Side-chain substitutions in a nanobody directed at a DUF5069 domain

The starting design is a 126-residue nanobody that sits with all three of its CDR loops against a DUF5069 domain-containing protein from Planctomycetota. Every structure and binding effect described here is computed, and none has been measured.

Target sequence: MPRRQLRERFEALARTWRNECRFSSSMTEIAMHPAYQQIIGMGRDAVEFLLQELDRQPDHWFWALCAITGEDPVPPEDKGDLAAMAKVWLHWGKEHHYV

Starting nanobody sequence: QVQLVESGGGSVQAGGSLRLSCAASGNTLFVFIMGWFRQAPGKEREGVAALMVPPGTTYYADSVKGRFTVSLDNAKNTVYLQMNSLKPEDTALYYCAAGHSMIPRNILDPSEYNYWGQGTQVTVSA

The predicted pose of the binder on its target:
């Protein structure tokens, strides 16, 4: 799939997810949403897009990144701080050549 | 900060049943594992049952498989431990725990967990 079509698919899925989960207080509802699961199903093709979204606006993308990459680079003291968690993942993305 | 409050402990005779509850409050969106642990006098704290919050996969110590069931009510942010066919060796102080790990090495290991309740006593008499 061409990069432009991958980006368009990601953006459509992310928009659907945001519209349907913006008031959710449950991580299960957030992460198990069909659009969120389809982003995970894009695999490593979605990693750059997820990192770009974290840079633009920190959000609950950390489960997706962990599910795709098999990594959890955020130290315990930063868990629960969206801005700190986004910073850690952006640094990880630079080290792994996604950004 | 996450606060955990256990309830449902008590005394029962062997073969009986109890249901423990653990109400979670605070910043729970970054809690990815929840578990039940127990400690009997003179013994180390041990994992009993746990679950991954998404997707809800459950894990059990061998000593309780088939007798205990852990579950989550997302609407109430409450984790339950249904304990059936209780034995005297199940007597212990039972703790609820919550953790931030999305890929735990051993979900029944206490070191995986960041927040703990104060415990609820379960006593099983012969």
């Amino acid at each position: 799939m061409p990069r432009r079509q991958l980006r368009e698919r990601f953006e459509a899925l992310a928009r659907t997810w945001r519209n349907e989960c913006r008031f959710s207080s449950s991580m299960t509802e957030i992460a198990m949403h069909p659009a969120y699961q389809q982003i995970i199903g894009m695999g490593r093709d979605a990693v750059e897009f997820l990192l770009q979204e974290l840079d633009r606006q920190p959000d609950h993308w950390f489960w997706a990144l962990c599910a795709i990459t098999g990594e959890d680079p955020v130290p315990p003291e930063d868990k629960g701080d969206l801005a700190a968690m986004a910073k850690v993942w952006l640094h990880w993305g630079k080290e792994h050549h996604y950004v | 900060q996450v606060q955990l409050v256990e309830s449902g402990g008590g005394s029962v005779q062997a073969g009986g049943s109890l249901r423990l509850s653990c109400a979670a409050s605070g910043n729970t969106l970054f809690v990815f594992i929840m578990g039940w642990f127990r400690q009997a006098p003179g013994k180390e704290r041990e994992g009993v049952a746990a679950l991954m919050v998404p997707p809800g996969t459950t894990y059990y110590a061998d000593s309780v498989k088939g007798r205990f069931t852990v579950s989550l009510d997302n609407a109430k942010n409450t984790v339950y431990l249904q304990m059936n066919s209780l034995k005297p060796e199940d007597t212990a102080l039972y703790y609820c725990a919550a953790g931030h790990s999305m890929i735990p090495r051993n979900i029944l290991d206490p070191s995986e967990y960041n927040y703990w309740g104060q415990g609820t006593q379960v006593t099983v008499s012969a």

Residues are numbered sequentially along each chain, not by an antibody scheme. The site is a largely nonpolar helical surface, including target M27, A31, M32, F62, W63 and C66, bordered by more polar loops. From the binder's CDR1, L29 lies against target S26, M27 and H60, F30 reaches toward L82 and M85, and F32 rests on M27 and W63. The CDR2 prolines P54 and P55 cover the area around target M32, and framework N74 hydrogen-bonds to target T28. In CDR3, H100 meets target K79, while M102 and I103 lie around target C66 and D72. Each step alters the best design so far, called the parent, and is judged against it.

Step 1. I103G removes a CDR3 side chain that rests on target C66, G70, E71 and D72. The predicted effect is unfavorable for binding, and the parent is retained. The variant has no reliable placement on the target. Glycine gives up the isoleucine's nonpolar surface and makes the backbone more flexible, either of which could unsettle the loop.

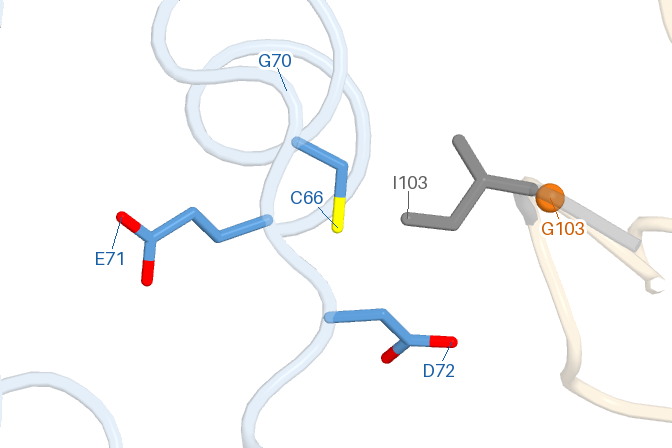
I103G is shown beside target C66, G70, E71 and D72, with the old side chain gray, the new residue orange and the target's residues blue. Only one of the repeated predictions is pictured each time, with dashes for its possible hydrogen bonds; only those that persist from model to model count as bonds in the text.

Step 2. F30N/H100G alters CDR1 and CDR3 together. Binder F30 contacts target H60, F62, G80, L82 and M85, while H100 lies against target K79 and hydrogen-bonds to it through the backbone. The model suggests that the pair hinders recognition of the target, so neither is kept. No dependable bound structure emerges. A small polar amide seems a poor replacement for a ring among mostly nonpolar neighbors, but the glycine could also be responsible.

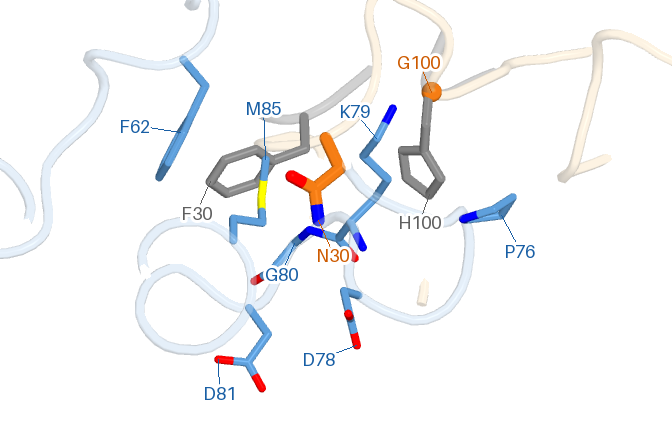
F30N/H100G is laid onto the earlier design's pose, with target F62, P76, D78, K79, G80, D81 and M85 drawn.

Step 3. F32L exchanges the CDR1 ring that lies on target M27 and W63 for a branched aliphatic side chain. Interaction with the target is predicted to be disfavored, and the parent stands. The model cannot settle on an arrangement for the complex. Since leucine is also hydrophobic, the position may need the reach or flat face of an aromatic ring.

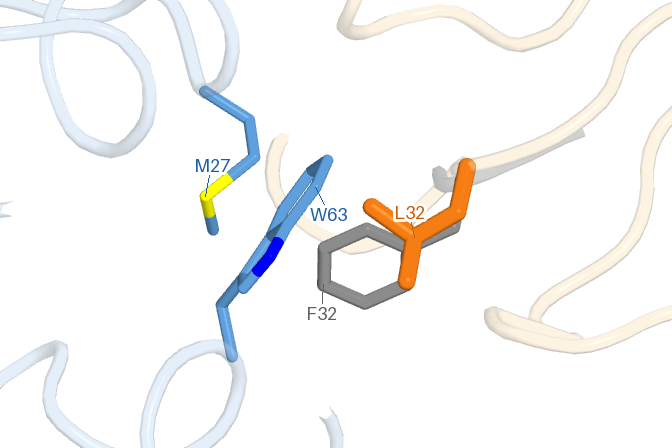
F32L is shown with target M27 and W63.

Step 4. F32I replaces the same ring, again over target M27 and W63, with a side chain that branches closer to the backbone. All told, this variant is expected to bind more weakly, and it is set aside. Its placement is as unresolved as that of the leucine variant. The agreement between the two isomers strengthens the inference that nonpolar bulk alone is insufficient here.

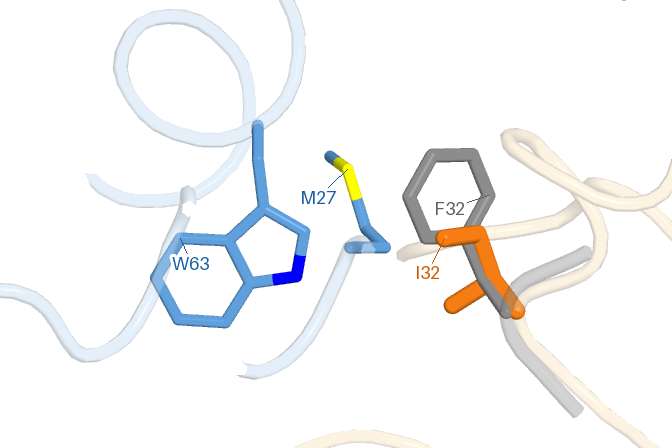
F32I is shown with target M27 and W63.

Step 5. I103Y puts a large aromatic residue where isoleucine meets target C66 and the G70 to D72 loop. The variant is predicted to associate less readily than the parent, and I103 stays. Again there is no trustworthy model of the complex. Taken with step 1, this suggests a site suited to a medium-sized side chain, which glycine leaves empty and tyrosine may crowd.

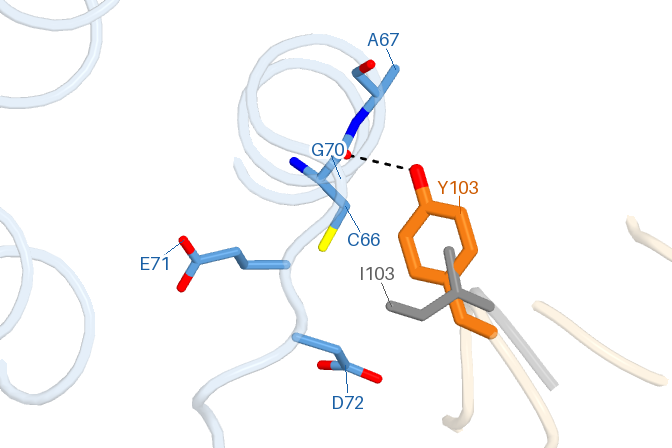
I103Y is shown among target C66, A67, G70, E71 and D72.

Step 6. H100L replaces the CDR3 histidine that lies against target K79 and shares a backbone hydrogen bond with it. In the presence of this substitution, computed binding appears enhanced, and the variant becomes the parent. Leucine keeps both interactions, so the contacts do not explain the gain. It may simply fit the aliphatic stem of the lysine more comfortably than a rigid imidazole ring does.

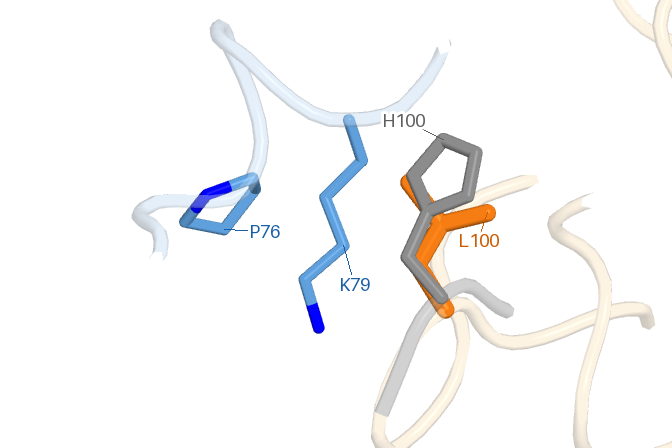
H100L is shown next to target P76 and K79.

Step 7. L29Y/P55S enlarges the CDR1 residue touching target S26, M27 and H60, and replaces the CDR2 proline resting on target M32. The modelled effect on binding is unfavorable, and neither substitution is carried forward. Binder Y29 contacts target S25, M27, I30 and H60, and gains a hydrogen bond to H60. However, S55 only grazes target M32, and the neighboring binder P54 loses contact with A31 and M32. Looser CDR2 packing may outweigh the new bond, although the two effects cannot be separated.

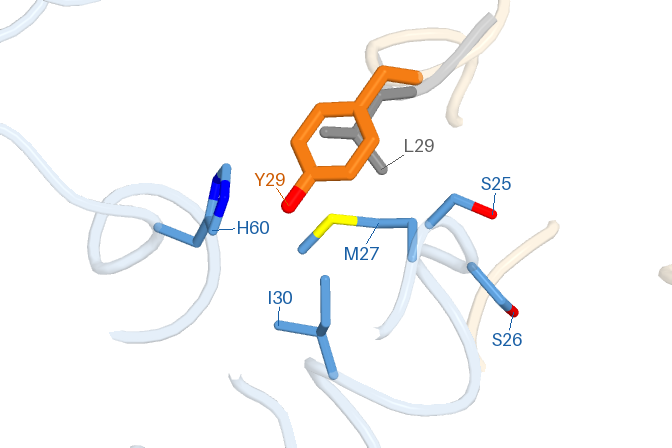
L29Y is shown with target S25, S26, M27, I30 and H60.

Step 8. L29I/L100T substitutes two leucines, the first against target S26, M27 and H60 and the second against target K79. The model suggests that recognition of the target is essentially unaffected, so the parent is unchanged. Binder I29 keeps M27 and H60 and trades S26 for S25 and I30, while T100 preserves the packing and backbone bond to K79. Both positions seem to allow some variation in shape, unless opposing effects cancel.

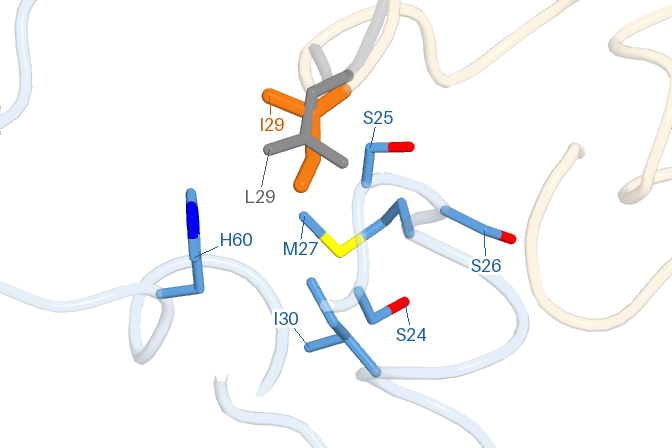
L29I is shown with target S24, S25, S26, M27, I30 and H60.

Step 9. F32Y adds a hydroxyl to the CDR1 ring lying on target M27 and W63. Interaction with the target is predicted to be strongly favored, and the variant, now carrying H100L/F32Y, becomes the parent. Tyrosine touches the same residues, with no hydrogen bond to the target evident. Elsewhere, binder L29 gains contact with target S25, M52 with W63 and I103 with G70, while P54 loses M32. Keeping the ring fits the lesson of steps 3 and 4. The hydroxyl may subtly reseat the loops, but its direct contacts do not account for so large a gain.

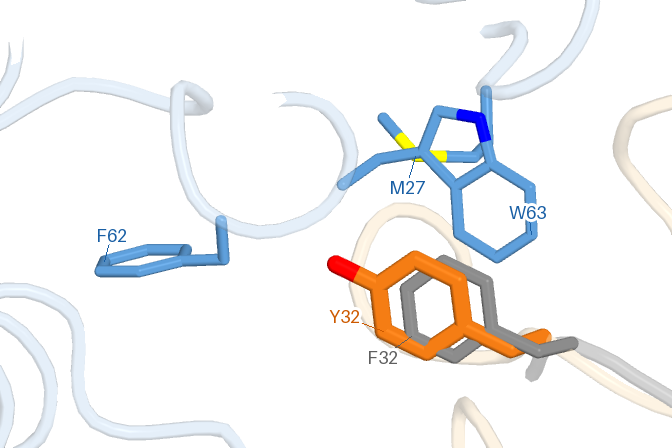
F32Y is shown with target M27, F62 and W63.

Step 10. M102P replaces the CDR3 methionine that spans target F62, W63, C66 and D72 and makes a backbone hydrogen bond to D72. Overall, the variant is expected to bind far more weakly, and it is discarded. Proline retains W63 and C66 but loses F62 and all interaction with D72, although binder P54 regains target M32. Its short ring probably cannot match the reach of methionine, and it has no backbone NH to donate.

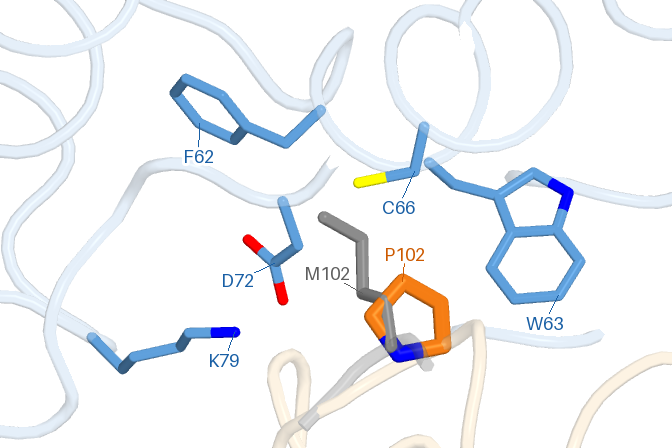
M102P is shown with target F62, W63, C66, D72 and K79.

Step 11. Y32D/L100Q places an acid where tyrosine covers target M27 and W63, and an amide where leucine meets target K79. The variant is predicted to associate much less readily than the parent, which is retained. No convincing bound arrangement is found. Aspartate is the likelier cause, since it removes the ring and brings a charge to a nonpolar surface, but this step alone cannot establish that.

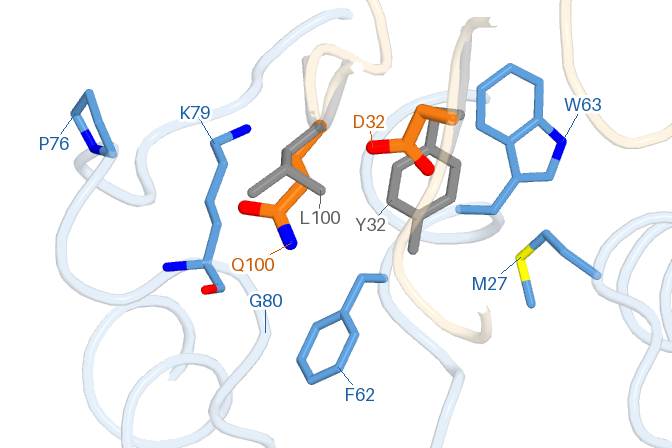
Y32D/L100Q is laid onto the earlier design's pose, with target M27, F62, W63, P76, K79 and G80 drawn.

Step 12. L100E introduces a negative charge at the CDR3 position that packs against target K79 and bonds to it through the backbone. Computed binding appears greatly diminished, and L100 stays. Both interactions persist and no salt bridge appears, so the contacts leave the loss unexplained. One possibility is repulsion, because the lysine belongs to an otherwise acidic stretch that includes target D78 and D81.

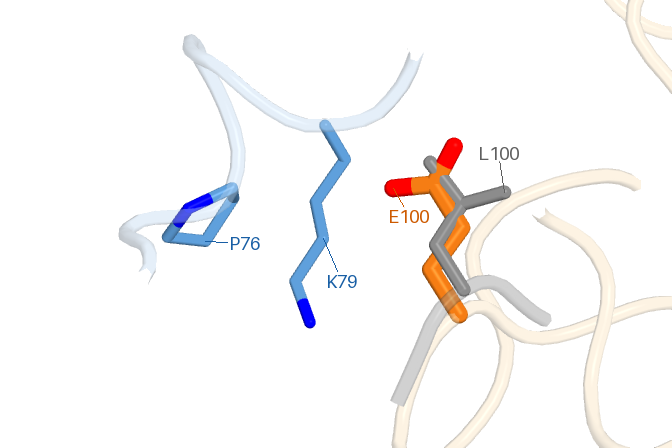
L100E is shown next to target P76 and K79.

Step 13. M102Q substitutes a polar side chain of similar length for the methionine on target F62, W63, C66 and D72. The predicted effect is strongly unfavorable for binding, and the parent is kept. Glutamine touches W63 and C66 and hydrogen-bonds to the W63 backbone, but loses F62 and D72, including the backbone bond. Binder M52 also leaves target W63, and I103 leaves G70. With step 10, this implies a need for both length and nonpolar character, which the new hydrogen bond does not replace.

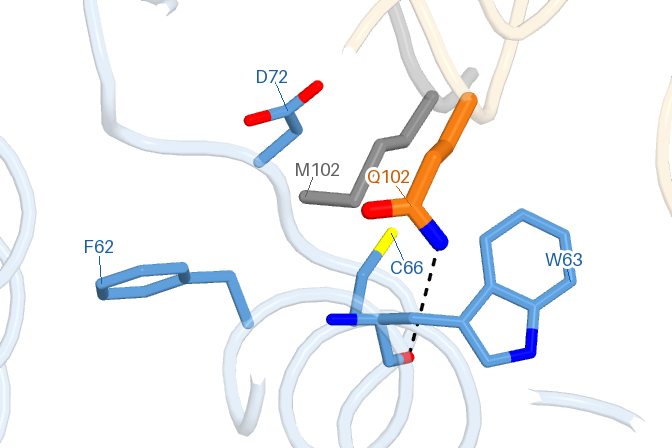
M102Q is shown with target F62, W63, C66 and D72.

Step 14. L100Q is now made alone, replacing the leucine beside target K79. The model suggests no appreciable effect on recognition, and the parent remains. Glutamine preserves the packing and the backbone hydrogen bond. This points to Y32D as the source of the loss in step 11. Because glutamine and glutamate are nearly the same shape, it also implicates charge in step 12.

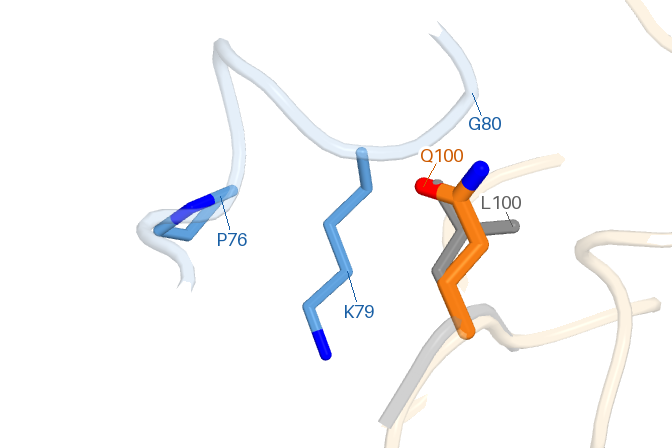
L100Q is shown with target P76, K79 and G80.

Step 15. P55S/L100R replaces the CDR2 proline, which in this parent touches target M32 and W63, and the leucine against target K79. Interaction is predicted to be strongly disfavored, and both substitutions are dropped. Arginine keeps the existing interactions and adds hydrogen bonds to the backbone of target P76 and K79. As in step 7, S55 makes only marginal contact with M32, and binder P54 loses A31. The recurrence casts suspicion on P55S, though it is never tested alone and the arginine's charge could contribute.

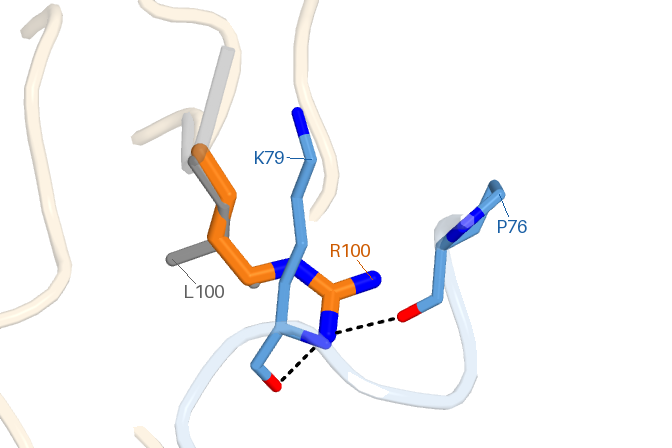
L100R is shown next to target P76 and K79.

Step 16. M52R/P54I alters two CDR2 residues, the methionine touching target W63 and the proline on target M27, A31 and W63. On balance, the variant is expected to bind more strongly, and it becomes the parent. Isoleucine keeps the proline's partners, whereas arginine scarcely reaches W63. Binder L100 loses its backbone bond to K79, and I103 loses G70. The contacts therefore offer no clear explanation. Isoleucine may fill the nonpolar patch better, but neither substitution can be credited individually.

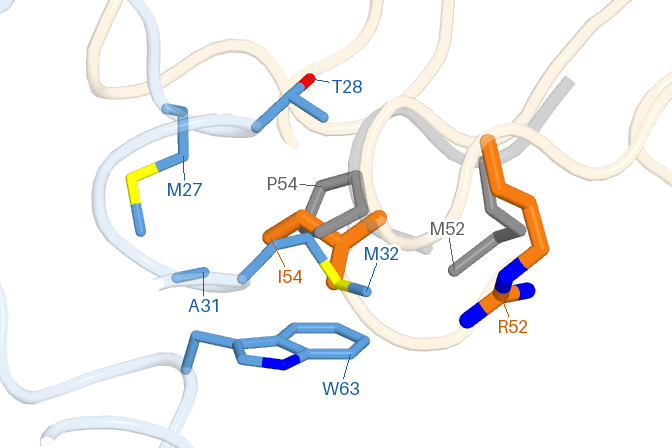
M52R/P54I is shown with target M27, T28, A31, M32 and W63.

Step 17. R52K exchanges one basic residue for another at a position just brushing target W63. The variant is predicted to associate about as readily as the parent, so R52 is retained. Lysine makes no consistent contact with the target. Direct contact from this position seems to matter little, although any role for the positive charge remains untested.

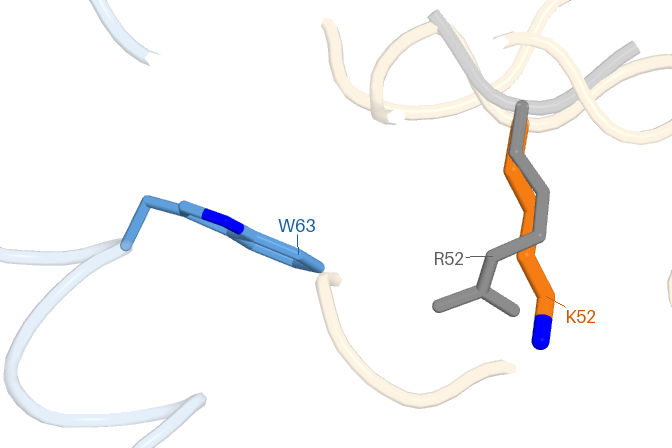
R52K is shown with target W63.

The best design overall is that of step 16, which carries F32Y/M52R/P54I/H100L and is predicted to bind far better than the starting nanobody.

Final nanobody sequence: QVQLVESGGGSVQAGGSLRLSCAASGNTLFVYIMGWFRQAPGKEREGVAALRVIPGTTYYADSVKGRFTVSLDNAKNTVYLQMNSLKPEDTALYYCAAGLSMIPRNILDPSEYNYWGQGTQVTVSA

Its interface is modelled with confidence. Around the packed center, the backbone of binder V53 hydrogen-bonds to target T28, framework N74 bonds to S26 and T28, and framework N77 bonds to the backbone of S25.

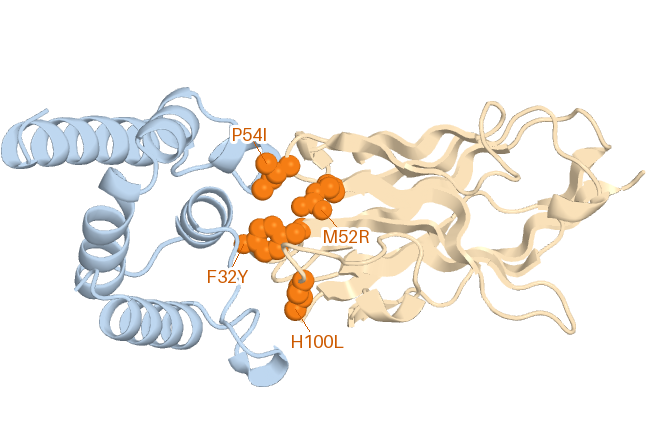
The whole final complex is shown with the target pale blue, the binder pale orange and the side chains that differ from the start as orange spheres.

The predictions favor a binder that covers the nonpolar surface around target M27 and W63 with closely fitting side chains. Binder position 32 calls for an aromatic ring, preferably tyrosine, position 102 for the long, nonpolar methionine, and position 103 for the intermediate size of isoleucine. Position 100, beside target K79, is best served by an uncharged residue such as leucine or glutamine. On less direct evidence from paired substitutions, the predictions also favor keeping F30 and P55 and adopting I54 together with a basic residue at 52, while position 29 appears to accept leucine or isoleucine. They argue against aliphatic or acidic residues at 32, proline or glutamine at 102, glycine or tyrosine at 103, and glutamate at 100. Added hydrogen bonds do not rescue predicted binding in any variant that also gives up nonpolar packing.